Variants of a minibinder against a putative 3-methyladenine DNA glycosylase

Our target is a putative 3-methyladenine DNA glycosylase from Actinomycetota: MPPTVNAWAEGDPLEVAPRLLGAVLTHGGVSVRLTEVEAYAGPDDPGSHAFRGRTPRNEVMFGPPGRLYVYFVYGMHHCANLVTGPEGEPGAVLLRAGEVVGGLDTARVRRPGSTDRDLARGPARLCRALGIDLAANATAPDLTAGEPPREVSTGPRVGLRHAAERPWRFWSTGDPTVSTYRPAAPRRPAGR

We start from this 64-residue minibinder: MTEKEIIEKAEKYIERAKKGPEFDGMMLEVLIELYEDYKAGNRSKSNINELEEIVKKFDAKYGE

Predicted structure:
Amino acid sequence: MPPTVNAWAEGDPLEVAPRLLGAVLTHGGVSVRLTEVEAYAGPDDPGSHAFRGRTPRNEVMFGPPGRLYVYFVYGMHHCANLVTGPEGEPGAVLLRAGEVVGGLDTARVRRPGSTDRDLARGPARLCRALGIDLAANATAPDLTAGEPPREVSTGPRVGLRHAAERPWRFWSTGDPTVSTYRPAAPRRPAGR
Amino acid sequence: MTEKEIIEKAEKYIERAKKGPEFDGMMLEVLIELYEDYKAGNRSKSNINELEEIVKKFDAKYGE
């Protein structure tokens, strides 16, 4: 098994996801404290890339836990997930938002015109701030433990057509770096 | 497209998204992130160009 940053990725994505809040992801000279994540439970989860089984594209999800699953959306942006275990089960946690706590100058270059609050405030923004692209797919990320938030909020995942009611999005309550939009959702956005 | 046209199209897709889960969720999230940057004052040429790119993808896939 290749090295992993932490054994806590070995487990159910619903247990792993809230434990990632407060952890610090470092990549490409930028460090981001995670403030919003989403859990995806493979074969029983219509929202998961693995819902219809293993493909060459999603094979990383079935591999060792603690690796990134990175995919490229619409030819423009990347999204990064932490693969959860056990190996063979395609659980994953989407990294949705965080606060840049190191490498601010580099993050600002990658996200020109952004405020510091918004640098990594969303899954595509987060990857751009960190410089994560497909080269990071299947690699073990530099994740270090951080201070857990005082309070964790839960709610529906963003942008799903199916299983949209499942409360598998987790965020640091009140943190201004949590993303804000939810299509066709109740009028209670996170962090507002 | 002009900046005005780009922003008007972005706003129409975002408003249309509020009516139900029509759009690919990640595609929509990219649109919203870029539009929020614009509304927060991030009017750089690169942000406008990315907004135009995502709006063109919406037009191609969901355009009327």

Every structure and binding effect here is computed, not measured.

The first variant, D24L+E50D, is predicted to bind about as tightly as the starting design, which remains the parent. In a binder loop, L24 gives up a hydrogen bond to target Y74 and lies against target R161 instead. On helix 3, the shorter D50 keeps the negative charge and the salt bridge to target R128.

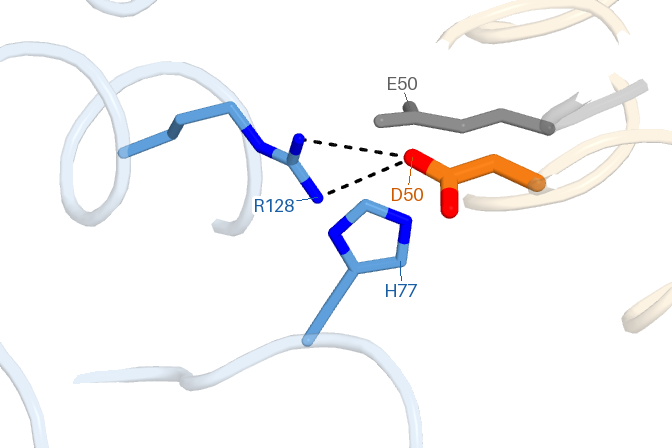
E50D, with the old side chain in gray, the new one in orange, and target H77 and R128 in blue. Each close-up shows one of several predicted models, with close polar atoms joined by dashes; the description keeps to bonds found in a majority of the models.

M26L+K61F also leaves predicted binding about the same, and we keep the parent. On helix 2, L26 preserves methionine's hydrophobic contacts with target Y74 and C79 and adds V73. Binder E22 and L28 pick up target R161 and Y181, respectively, while position 61 has no lasting contact either way.

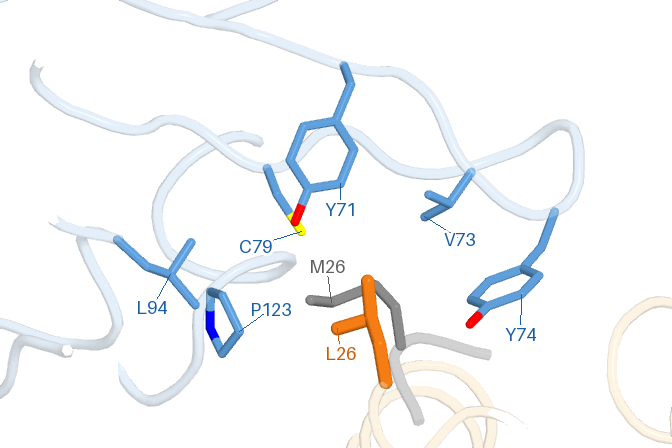
M26L among target V73, Y74 and C79.

With P21L, predicted binding is again essentially unchanged, so the parent stays. The loop proline only grazes target R161, whereas leucine rests against target G159, L160, R161 and A184. More contact need not mean a better design.

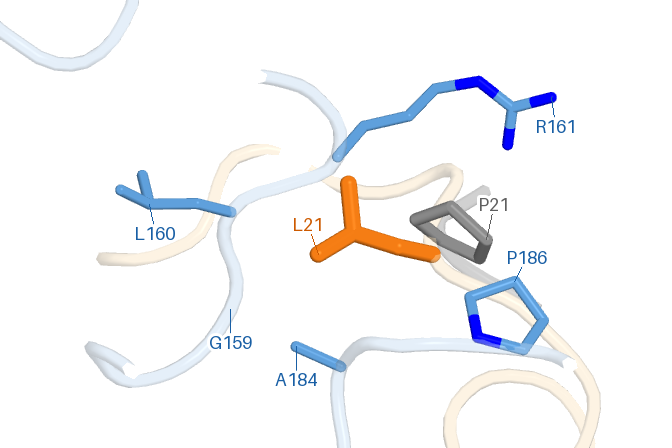
P21L beside target G159, L160, R161 and A184.

G25V+S44V is predicted to bind much like the parent and is set aside. V25 gives helix 2 a small hydrophobic side chain against target V158 and G159, and binder E50 gains contact with target M76. Loop position 44 loses its faint touch on target P112.

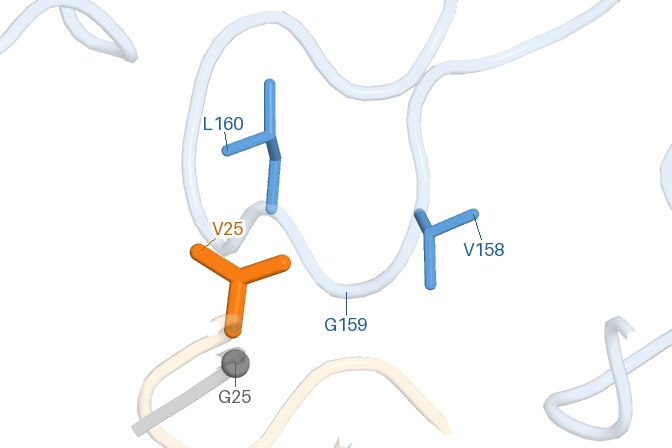
G25V near target V158, G159 and L160.

E36A is predicted to bind more weakly, and we drop it. In the parent, this helix 2 glutamate only brushes target R125 and T180, and the variant cannot be placed reliably on the target. Such light contacts explain little, though a negative charge near the arginine may matter.

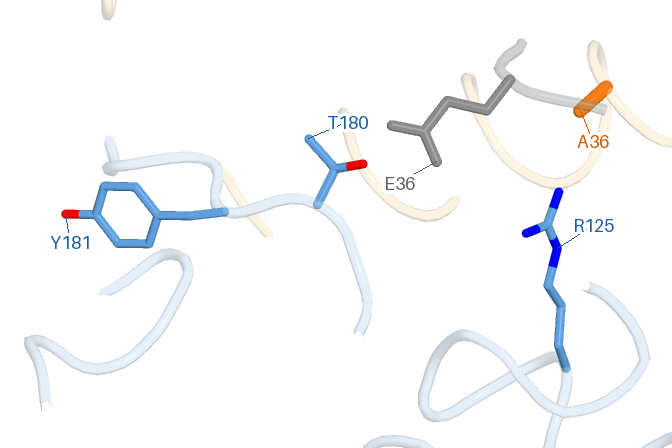
E36A with target R125, T180 and Y181.

V30L is predicted to bind more tightly and becomes the parent. On helix 2, valine touches target H77, while leucine, one carbon longer, also reaches target M76. It probably fills this patch better. Elsewhere, binder N42 gains contact with target P112, and binder M26 loses target C79.

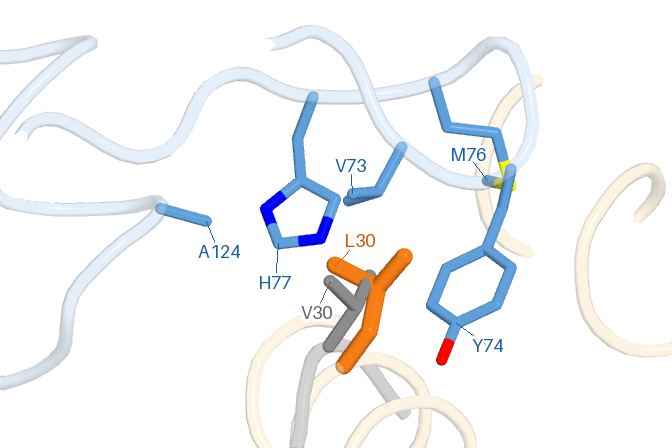
V30L beside target M76 and H77.

D37Y is predicted to bind far more weakly, so the parent stands. The helix 2 aspartate forms salt bridges with target R111 and R125, and with tyrosine there, the binder's placement becomes uncertain. A bulky, neutral ring is probably a poor partner for these positively charged side chains.

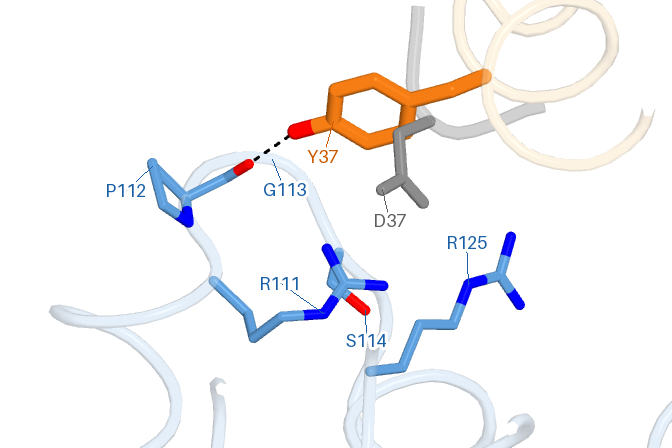
D37Y near target R111 and R125.

For P21E+E29S, the prediction is much tighter binding, and we carry both mutations forward. E21 lets go of target A184 and A185, which the parent's proline touches. On helix 2, S29 replaces a salt bridge to target R96 with a hydrogen bond and stays against target P123.

The whole binder also shifts. Its K18 and F23 form backbone-to-backbone hydrogen bonds with target A184 and G159, respectively, and its E22 meets target L160, while some contacts with target Y74, R182 and P112 disappear. Perhaps the small serine lets the helix settle differently, but we cannot credit either mutation alone.

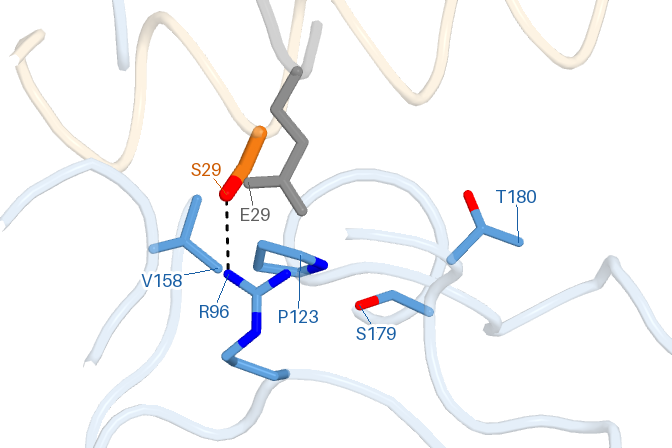
E29S with target R96, P123 and V158.

D24E+S46K is predicted to bind more tightly and takes over as the parent. The longer E24 keeps the loop's hydrogen bond to target Y74. On helix 3, a serine with no lasting contact becomes a lysine near target R128, bringing like charges together, and binder E33 loses a backbone hydrogen bond to target R125. These contacts do not explain the gain.

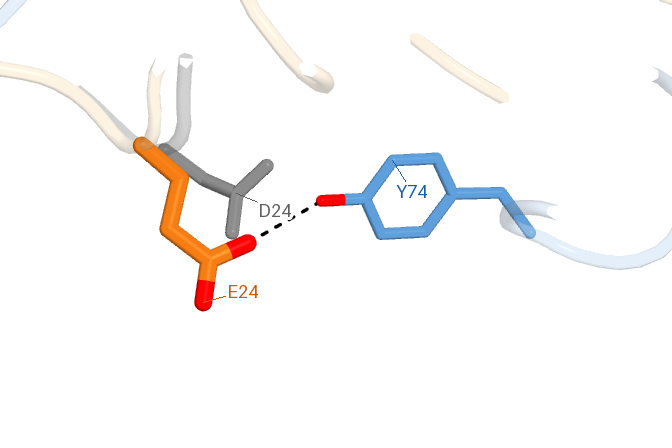
D24E beside target Y74.

With L28M+E36A, we get much weaker predicted binding and keep neither mutation. In the parent's helix 2, L28 rests on target V158 and Y181, and E36 now makes a salt bridge to target R125 and a hydrogen bond to T180. The variant finds no dependable position on the target. Alanine can make neither polar interaction and is unfavorable on its own in the starting design, so it probably contributes. Methionine's share is unknown.

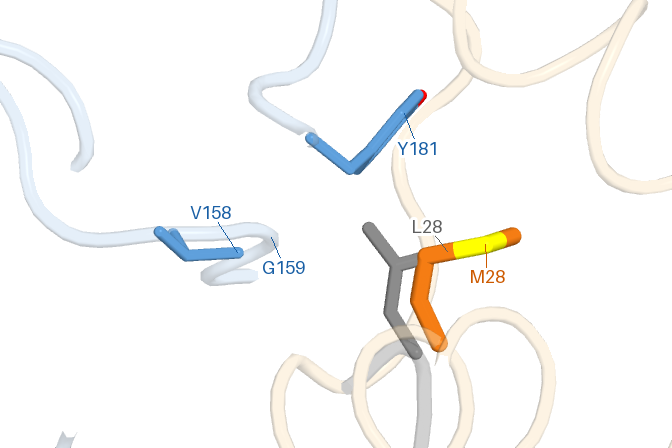
L28M near target V158, G159 and Y181.

K57V is predicted to bind more weakly, so lysine stays. On helix 3, both side chains lie against target Y74, and binder E33 even regains its backbone hydrogen bond to target R125. The contacts give no clear reason, though valine, which branches close to the backbone, generally suits a helix less well.

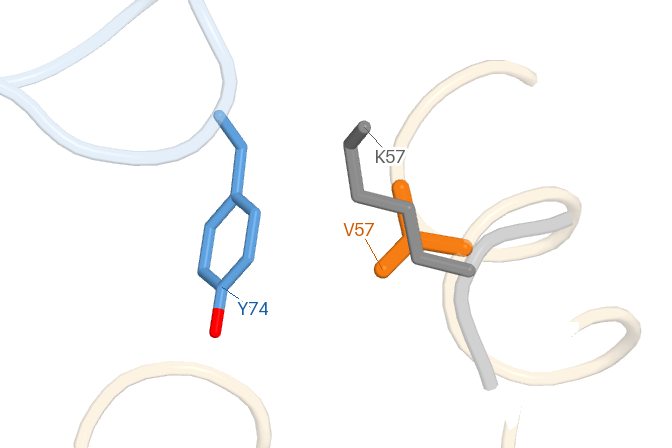
K57V next to target Y74.

For I32G, predicted binding is far weaker, and we discard it. The helix 2 isoleucine sits against target Y181, and without it the modelled complex is unreliable. Glycine leaves no side chain to cover the aromatic ring and may also loosen the helix.

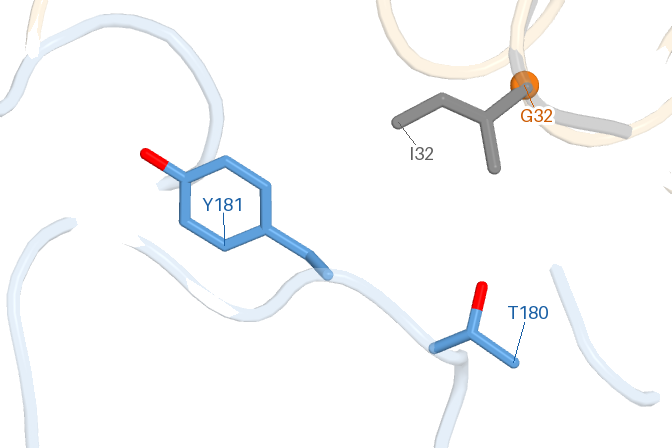
I32G, laid onto the parent's pose, with target T180 and Y181.

At the same position, I32L is predicted to bind about as tightly as the parent, which we retain. Leucine maintains the contact with target Y181, although binder M26 loses target V73. Taken with glycine, this suggests that hydrophobic bulk matters more here than the exact branching.

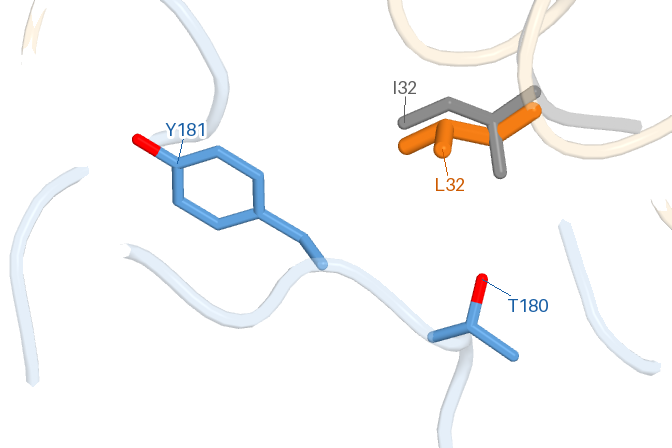
I32L beside target T180 and Y181.

G25I+D37N is predicted to bind much more weakly and goes no further. The parent's G25 just grazes target V158, while its D37 pairs with target R111 and R125. We have no trustworthy placement for the variant. Asparagine has nearly the shape of aspartate without the charge, so lost salt bridges are a plausible cause, but isoleucine might also crowd the interface.

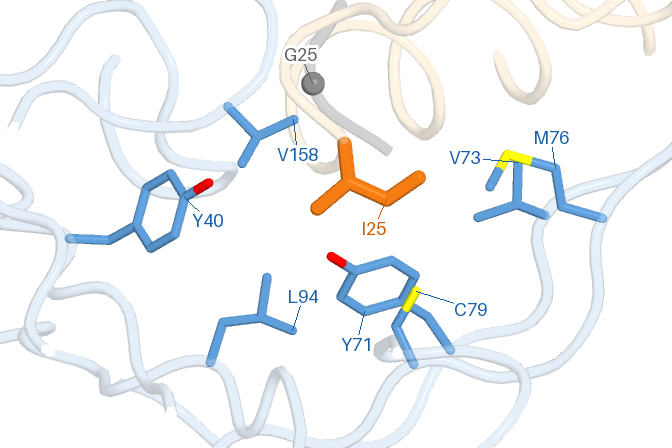
G25I with target Y71, V73, C79 and V158.

Predicted binding is also far weaker for L28Y+D37T, so the parent is unchanged. Again we cannot say where the variant sits. Tyrosine may be too large for leucine's place against target V158 and Y181, and threonine cannot form aspartate's salt bridges. We cannot separate these effects, but every variant that removes the charge at binder position 37 fares badly.

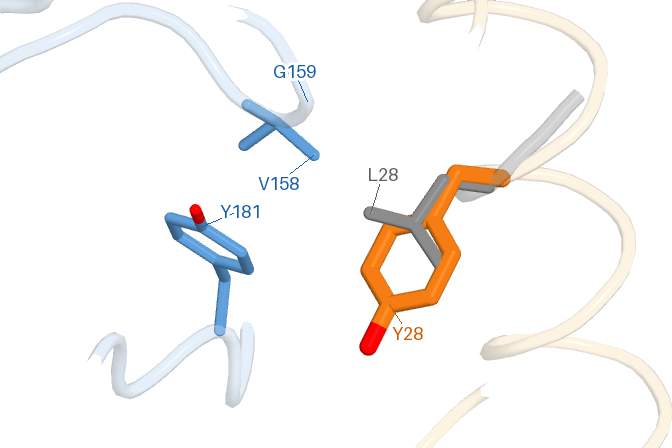
L28Y, laid onto the parent's pose, with target V158, G159 and Y181.

E33Q is predicted to bind far more weakly, and we keep the glutamate. From helix 2, E33 nestles against target G122, A124 and R125 and accepts hydrogen bonds from the backbone of A124 and R125. Glutamine keeps the bond to A124, but bonds to R125 through its own backbone instead. These target residues lie at the start of a helix, where exposed NH groups favor a negative charge, which may explain the cost of so small a change. Contacts also rearrange nearby: binder L30 trades target M76 for Y74, binder E50 loses its packing against target H77, and binder M26 reaches target L94.

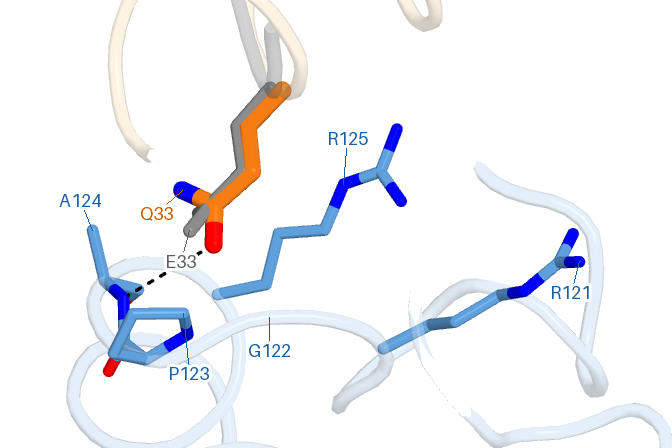
E33Q among target G122, P123, A124 and R125.

The best design overall is therefore P21E+D24E+E29S+V30L+S46K. Its interface is modelled with confidence, and it is predicted to bind much more tightly than the starting design. Here is its sequence: MTEKEIIEKAEKYIERAKKGEEFEGMMLSLLIELYEDYKAGNRSKKNINELEEIVKKFDAKYGE

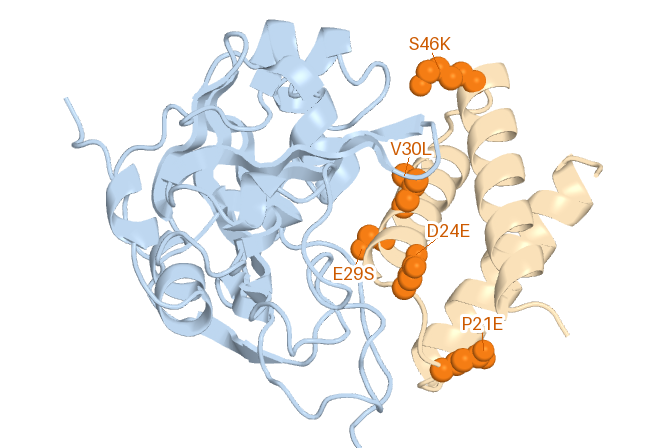
The final complex, with the target in pale blue, the binder in pale orange, and side chains that differ from the start as orange spheres.

So what does this target want from a binder? The predictions favor an interface carried by helix 2, with acidic side chains at E33 for the backbone of target A124 and R125, at E36 for target R125 and T180, and at D37 for target R111 and R125. They favor medium-sized hydrophobic residues alongside: leucine over valine at position 30 against target M76 and H77, L28 against target V158 and Y181, and isoleucine or leucine at position 32, also against Y181.

The computed results also prefer a small, polar S29 by target R96 together with E21, and E24 by target Y74 together with K46, though we know these only as pairs. They show little benefit from extra hydrophobic contact at binder positions 21 and 25. They argue against valine in place of K57, against stripping the side chain from position 32, and above all against removing the negative charges at positions 33, 36 and 37.